# Nanobody substitutions against a LytTR family protein

The target is a LytTR family DNA-binding domain-containing protein from Massilia.

Target sequence: RQLGAAQGATAAAPAPAPAPLQWIRAAQGQDTRLIAIDEVIYFQSNDKYTSIFLPDGESLIRTPLSKLKEQLDPQQFWQIHRGVIVAARHVAGTRTDFRGRLHVRLKGREEQLVVSRNYVDLFRQM

Starting nanobody, numbered sequentially along its chain: QVQLVESGGGLVQVGGSLRLSCVVSGSFFDDSNMGWYRQAPGKRREMVADITDSGSTEYAGSVKGRFTISRDNAKKTSYLQMNNVKPEDTGVYYCRLDYMIIYWGQGTQVTVSS

Here is the predicted structure of the unmutated complex.
């Protein structure tokens, strides 16, 4: 987790990309909940808020999905709908319905996420 | 949170008609697709009818020409008009909404009797 390990050090790139978000601060009354990014199953946009779905429940933040996307590792988080970003590691697979519409199945959860047509290329063969 | 409330099920005579309704609450209805599925005892849930956000419809072959799906976006409601019903139409009918997440209603029983 922490920087400071000597192993794996390499020559620095000339202009490294900003580090992806590791922690999310979510308000909970007068308290703050710290959410580790690897706990997140998916984000869902709602009106003025973004819902964060976790194994143990749901949290809300005011950060719009578009700003979150800029701070997330695109190899680990996939936008599949204008209103949904899913954590790749929680994806169990995809299914196609009778019209060829694509949806995502999640590991250990019953809900399925819709992949809108603008995002289907993510799941193309190859 | 999104909730789907189905109504209109019940007992209907062979050859009769029945209209099912599904009201969606708690979500924005734009860009959604809606459908009706059914499950007879001992069978898997199967598609009956589907309507896209643009109004394009599809039907299972067994109901084509007899059932009509429609939607009223202002009321956030999907309708399934069931005409000339047959005994094989008996089952629990479920409303489905595809909007970011796939949502299902609780189901409403339709029983076709002779």
């Amino acid at each position: 987790r922490q920087l400071g390990a000597a192993q794996g050090a390499t020559a620095a790139a000339p202009a490294p990309a900003p580090a992806p978000l590791q922690w999310i601060r979510a308000a909970q009354g007068q308290d703050t909940r710290l959410i580790a990014i690897d706990e997140v199953i998916y984000f869902q946009s709602n009106d003025k808020y973004t819902s964060i779905f976790l194994p143990d429940g749901e949290s809300l933040i005011r950060t719009p999905l578009s700003k979150l996307k800029e701070q997330l590792d695109p190899q680990q988080f996939w936008q599949i709908h204008r209103g949904v970003i899913v954590a790749a590691r929680h994806v169990a697979g995809t299914r196609t319905d009778f019209r060829g519409r694509l949806h995502v199945r999640l590991k250990g959860r019953e809900e399925q996420l819709v992949v809108s047509r603008n995002y289907v290329d993510l799941f193309r063969q190859m | 949170q999104v909730q789907l409330v189905e109504s209109g099920g019940g007992l209907v005579q062979v050859g009769g008609s029945l209209r099912l309704s599904c009201v969606v609450s708690g979500s924005f209805f734009d860009d959604s697709n809606m459908g009706w599925y059914r499950q007879a005892p001992g069978k898997r849930r199967e598609m009956v009818a589907d309507i896209t956000d643009s109004g394009s419809t599809e039907y299972a072959g067994s109901v084509k020409g007899r059932f009509t799906i429609s939607r009223d976006n202002a009321k956030k409601t999907s309708y399934l008009q069931m005409n000339n019903v047959k005994p094989e139409d008996t089952g629990v009918y479920y409303c489905r909404l595809d909007y970011m997440i796939i949502y299902w209603g609780q189901g409403t029983q339709v029983t076709v009797s002779s």

All structures and binding changes here are computed predictions, unconfirmed by measurement.

## Y99F

Does the Y99F candidate gain or lose affinity compared with the starting design?

Prediction: It loses affinity. In the binder's CDR3, either ring only grazes target V114. Although the hydroxyl is gone, binder Y103 gains a hydrogen bond to target Q44, so the contacts do not explain the loss.

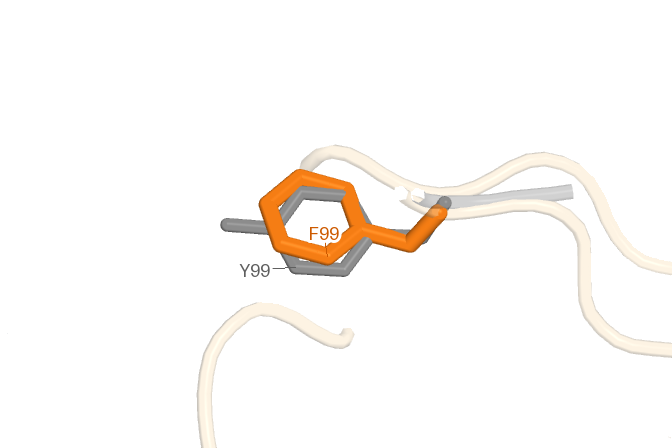
Y99F, with the old side chain gray and the new one orange; target residues, blue in close-ups, are too distant to appear here. Only one of the repeated predictions is pictured each time, with dashes for its possible hydrogen bonds; a bond that most other predictions lack is treated as absent in the text.

## E58Y/I102V

Is E58Y/I102V affinity-enhancing, affinity-reducing or neutral?

Prediction: Affinity-enhancing, and it becomes the running best. In CDR2, E58 rested against target R99, whereas Y58 lies against target F98 as well. In CDR3, V102 keeps isoleucine's packing with target H103 and Q112 and its backbone hydrogen bond to Q112. An aromatic ring plausibly suits the phenylalanine and arginine, but other contacts also shift, and this candidate cannot separate the two substitutions.

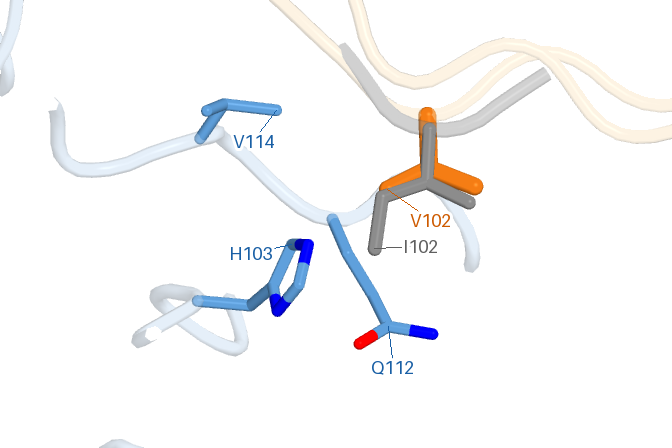
I102V beside target H103, Q112 and V114.

## M100N

Does M100N help or hurt binding?

Prediction: It helps, and is carried forward. In CDR3, methionine packed against target Q44, G83 and V84. Asparagine fits against target Q44, H81 and V84, retains the backbone bond to V114, and adds hydrogen bonds to Q44 and the S45 backbone. This partly polar site appears to reward a compact amide.

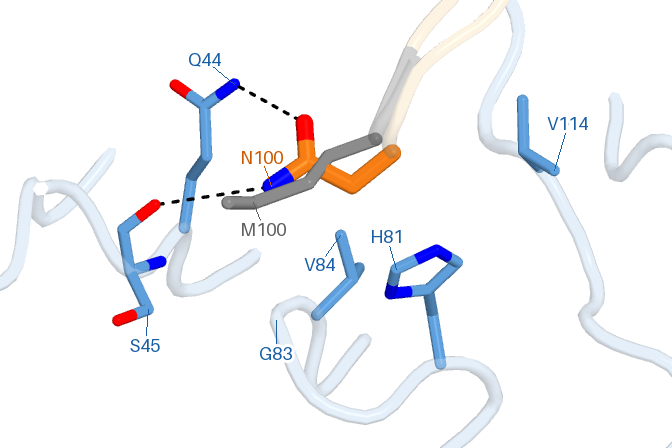
M100N among target Q44, S45, H81, G83, V84 and V114.

## N33Y

In the model, does N33Y tighten or loosen the complex?

Prediction: It loosens the complex. In CDR1, N33 touches target R101, and tyrosine extends to target R99 too. Binder Y58 meanwhile loses its own contact with R99, so in these surroundings the new ring may compete with existing packing.

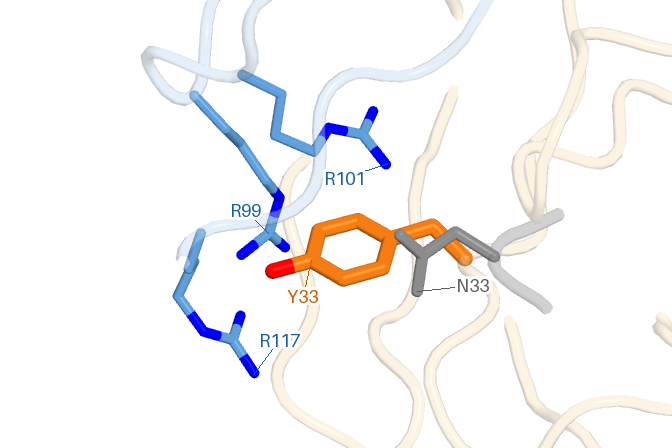
N33Y near target R99, R101 and R117.

## F28W/D50G

Is F28W/D50G a poorer binder than the running best?

Prediction: Yes, a far poorer binder. D50 in CDR2 formed salt bridges with target R99 and R101, plus a backbone hydrogen bond to R99. Glycine merely brushes target F98. In CDR1, F28 skimmed target S45, N46 and D47, while tryptophan finds no lasting contact. Removing an acid from beside two arginines is the likelier cause, though neither substitution is tested alone.

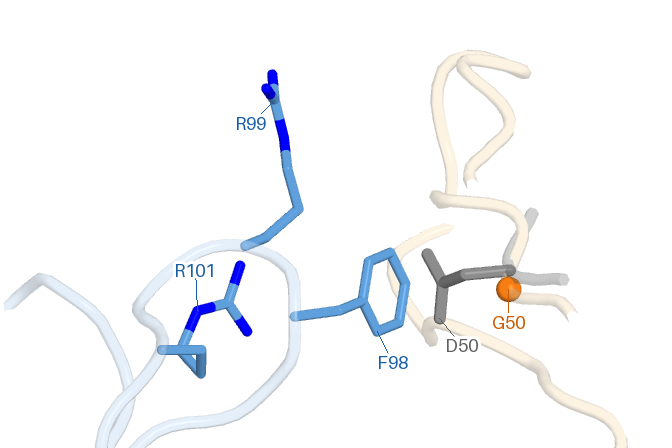
D50G with target F98, R99 and R101.

## T52D/N100V

Does T52D/N100V gain or lose affinity relative to the running best?

Prediction: It loses a great deal of affinity. In CDR2, D52 replaces threonine's packing against target R99 with a salt bridge, but binder D50 loses its backbone bond to that arginine. V100 still touches target Q44 and V84, yet cannot make asparagine's side-chain hydrogen bonds. These losses may together outweigh the added charge pairing.

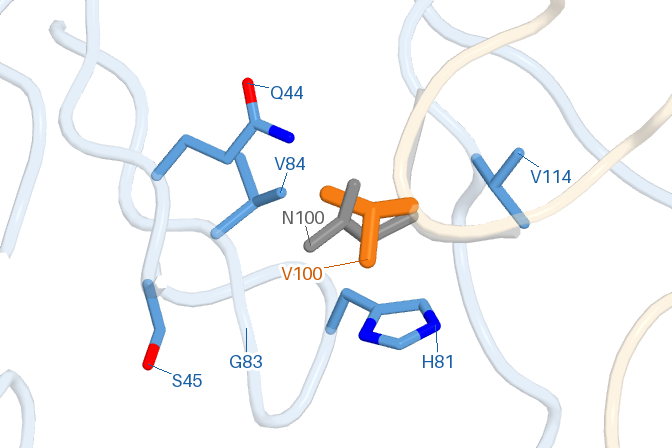
N100V among target Q44, S45, H81, G83, V84 and V114.

## S56L/Y99H

Should S56L/Y99H be classed as affinity-enhancing, affinity-reducing or neutral?

Prediction: Affinity-reducing. S56 in CDR2 hydrogen-bonded to target R99, whereas leucine makes no stable contact, and binder D50's backbone bond to R99 also disappears. H99 lacks tyrosine's backbone bond to target H81. Either disruption could account for the result.

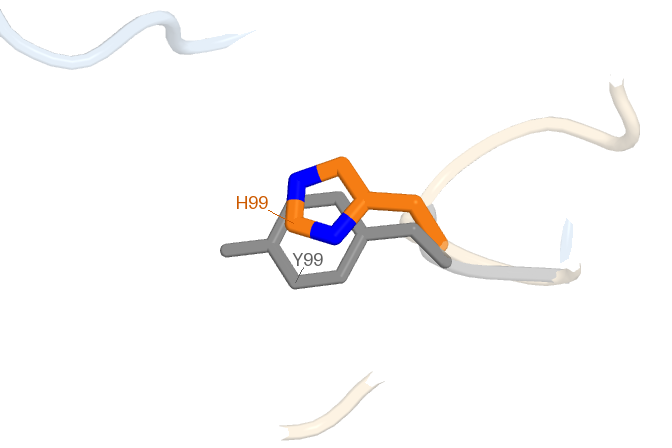
Y99H, with no target residue near enough to draw.

## N33Y/T52S

Does N33Y/T52S help or hurt binding?

Prediction: It helps, and both substitutions join the running best. Y33 again spans target R99 and R101, while S52 has only a glancing contact with R99, where threonine packed. This time binder Y58 keeps its hold on R99, and binder D31 and D98 gain salt bridges to target R82 and R101, respectively. Since N33Y alone fares worse, the smaller serine probably makes room for the ring to pack productively.

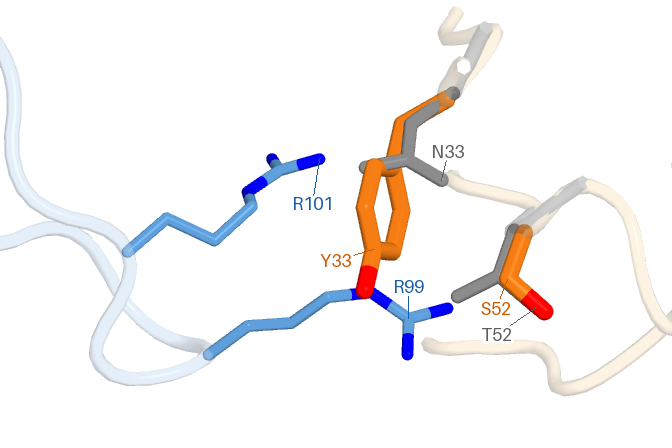
N33Y/T52S beside target R99 and R101.

## S52D/N100M

Does S52D/N100M tighten or loosen the modelled complex?

Prediction: It loosens the complex. D52 turns serine's faint contact with target R99 into a salt bridge. M100, however, gives up the hydrogen bonds to target Q44 and S45, and binder Y99 loses its backbone bond to target H81. The reversal of the favorable M100N could explain this, leaving aspartate's own effect uncertain.

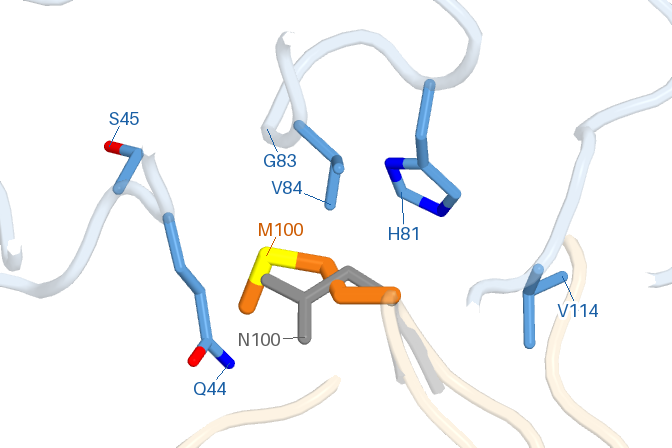
N100M among target Q44, S45, H81, G83, V84 and V114.

## S52W/Y99L

Does S52W/Y99L bind more poorly than the running best?

Prediction: Yes, much more poorly. The candidate cannot be placed reliably on the target, so its contacts are unknown. Tryptophan might crowd the space serine leaves beside target R99, and leucine might disturb the backbone bond from binder Y99 to target H81, but both ideas are conjecture.

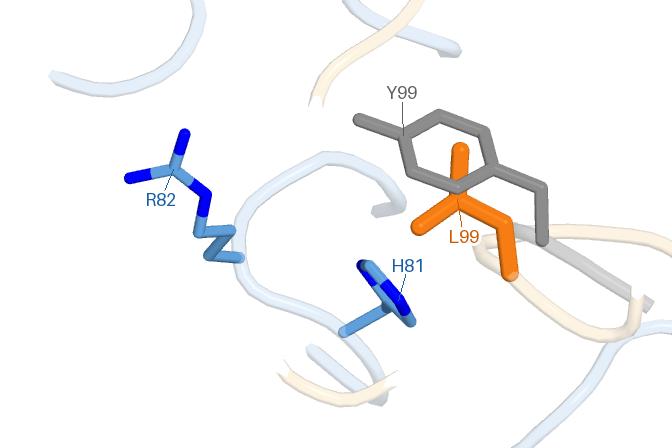
Y99L with target H81 and R82.

## Y33N/N100M

Compared with the running best, does Y33N/N100M gain or lose affinity?

Prediction: It loses affinity. N33 touches target R101 but no longer R99, and M100 lacks the hydrogen bonds to target Q44 and S45. Binder D50's backbone bond to target R99 and binder D98's salt bridge to target R101 also go. Both reversions may contribute.

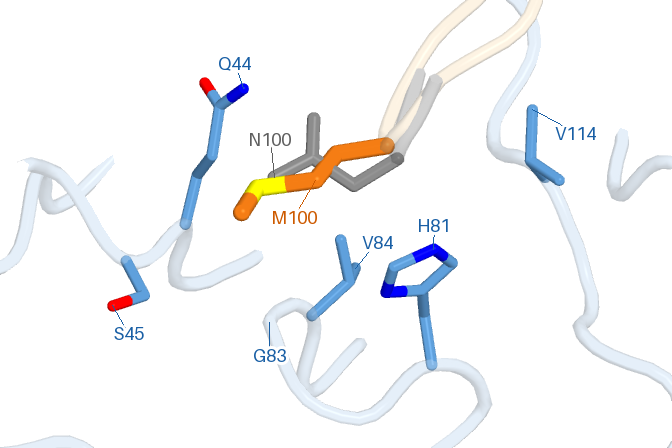
N100M beside target Q44, S45, H81, G83, V84 and V114.

## D30G/R96K

Is D30G/R96K affinity-enhancing, affinity-reducing or neutral?

Prediction: About neutral, so the running best stands. Position 30 in CDR1 has no persistent target contact with either side chain. In CDR3, K96 drops arginine's hydrogen bond to target H103 and still puts a positive charge near target R101. That bond seems to matter little.

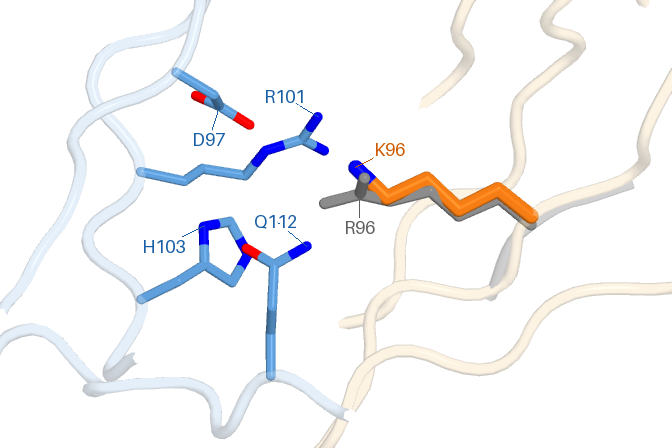
R96K near target D97, R101, H103 and Q112.

## D31E

Does D31E help or hurt binding?

Prediction: Neither appreciably, and it is not kept. The longer CDR1 acid loses the salt bridge to target R82, and binder D98 loses its bridge to target R101. Binder Y99 may compensate through new packing against target H81 and a hydrogen bond to R82.

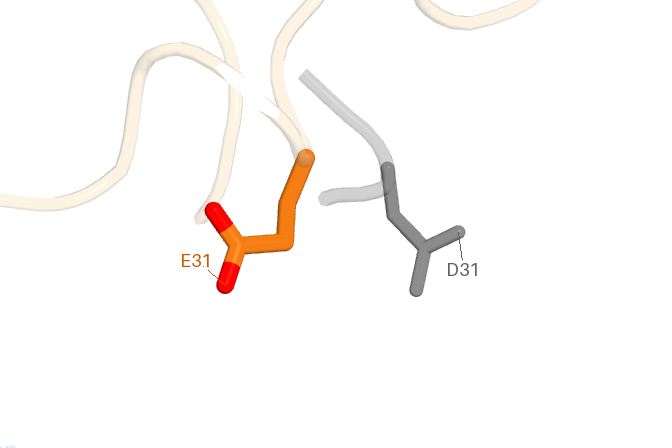
D31E, with the old binder overlaid on the new pose and no target residue close enough to draw.

## D98E

In the model, does D98E tighten or loosen the complex?

Prediction: Neither; binding is about unchanged, and D98 stays. Both CDR3 acids pair with target R101, hydrogen-bond to H103 and lie near the like-charged D97. Glutamate adds packing against target R101, H103 and V114, but binder D31 loses its salt bridge to target R82. The changes may cancel.

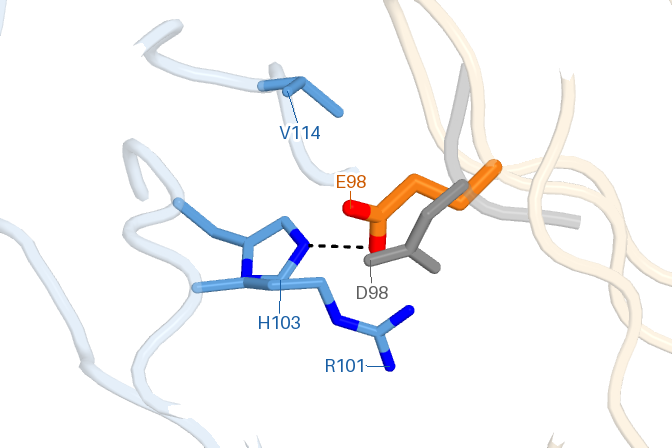
D98E with target R101, H103 and V114.

## Y58M

Is Y58M a poorer binder than the running best?

Prediction: Yes, a poorer binder. Methionine meets the same target residues as tyrosine, F98 and R99, so the contact partners alone do not explain it. A flat, rigid ring may fit the phenyl and guanidinium groups better than a flexible chain does.

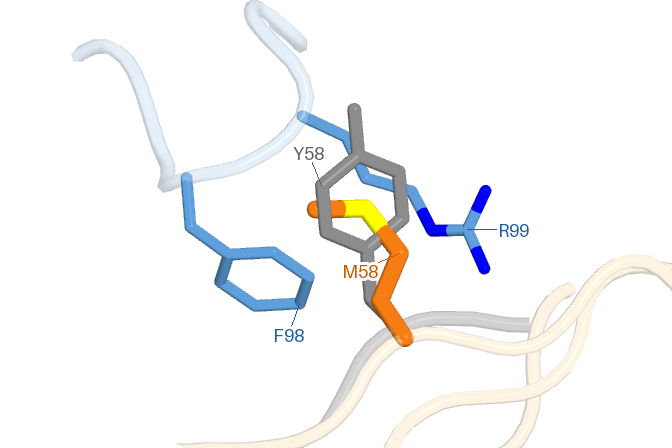
Y58M against target F98 and R99.

## D98M/N100E

Does D98M/N100E gain or lose affinity against the running best?

Prediction: It loses affinity sharply. No trustworthy bound arrangement emerges, so any explanation rests on the old contacts. Methionine cannot reproduce binder D98's salt bridge to target R101, and glutamate may be too long or too charged for asparagine's site beside target Q44 and V84.

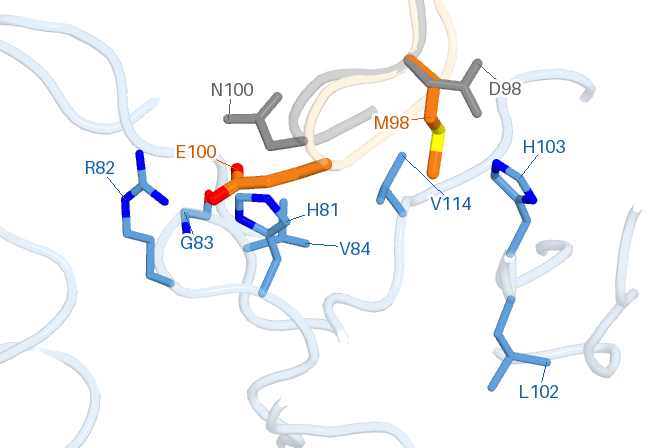
D98M/N100E laid onto the earlier design's pose, with target H81, R82, G83, V84, L102, H103 and V114.

## The final design

The overall best carries N33Y/T52S/E58Y/M100N/I102V. It is predicted to bind far better than the starting nanobody, and its interface is modelled with confidence.

Final sequence: QVQLVESGGGLVQVGGSLRLSCVVSGSFFDDSYMGWYRQAPGKRREMVADISDSGSTYYAGSVKGRFTISRDNAKKTSYLQMNNVKPEDTGVYYCRLDYNIVYWGQGTQVTVSS

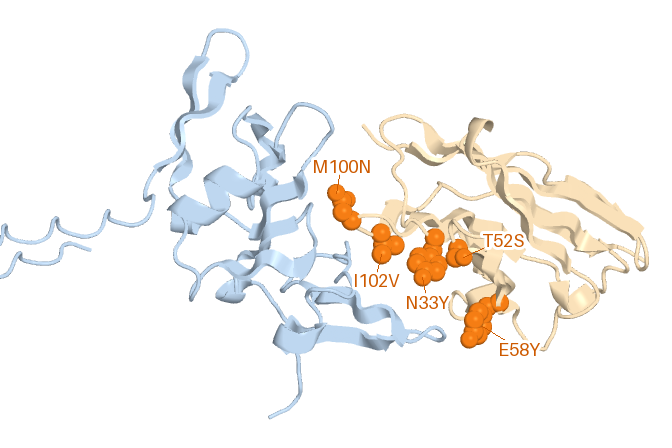
The whole final complex, with the target pale blue, the binder pale orange and side chains that differ from the start as orange spheres.

## What this target wants from a binder

Around target F98, R99 and R101, the predictions favor aromatic rings alongside an acid. Binder D50 pairs with both arginines, S56 hydrogen-bonds to R99, and Y58 outperforms methionine. Tyrosine at binder position 33 is favored with serine at 52, but not with threonine.

Around target Q44, S45 and V84, they favor a small, neutral amide at binder position 100. Backbone hydrogen bonds from binder positions 99, 100 and 102 hold CDR3 against target H81, V114 and Q112, respectively, and tyrosine fares best of the residues tried at 99. Candidates that conserve charge at binder positions 31, 96 or 98 change little.

The predictions argue against replacing binder Y58, Y99 or N100. They also disfavor removing binder D50, S56 or the acid at 98, and placing aspartate or tryptophan at 52, although those warnings come only from paired substitutions.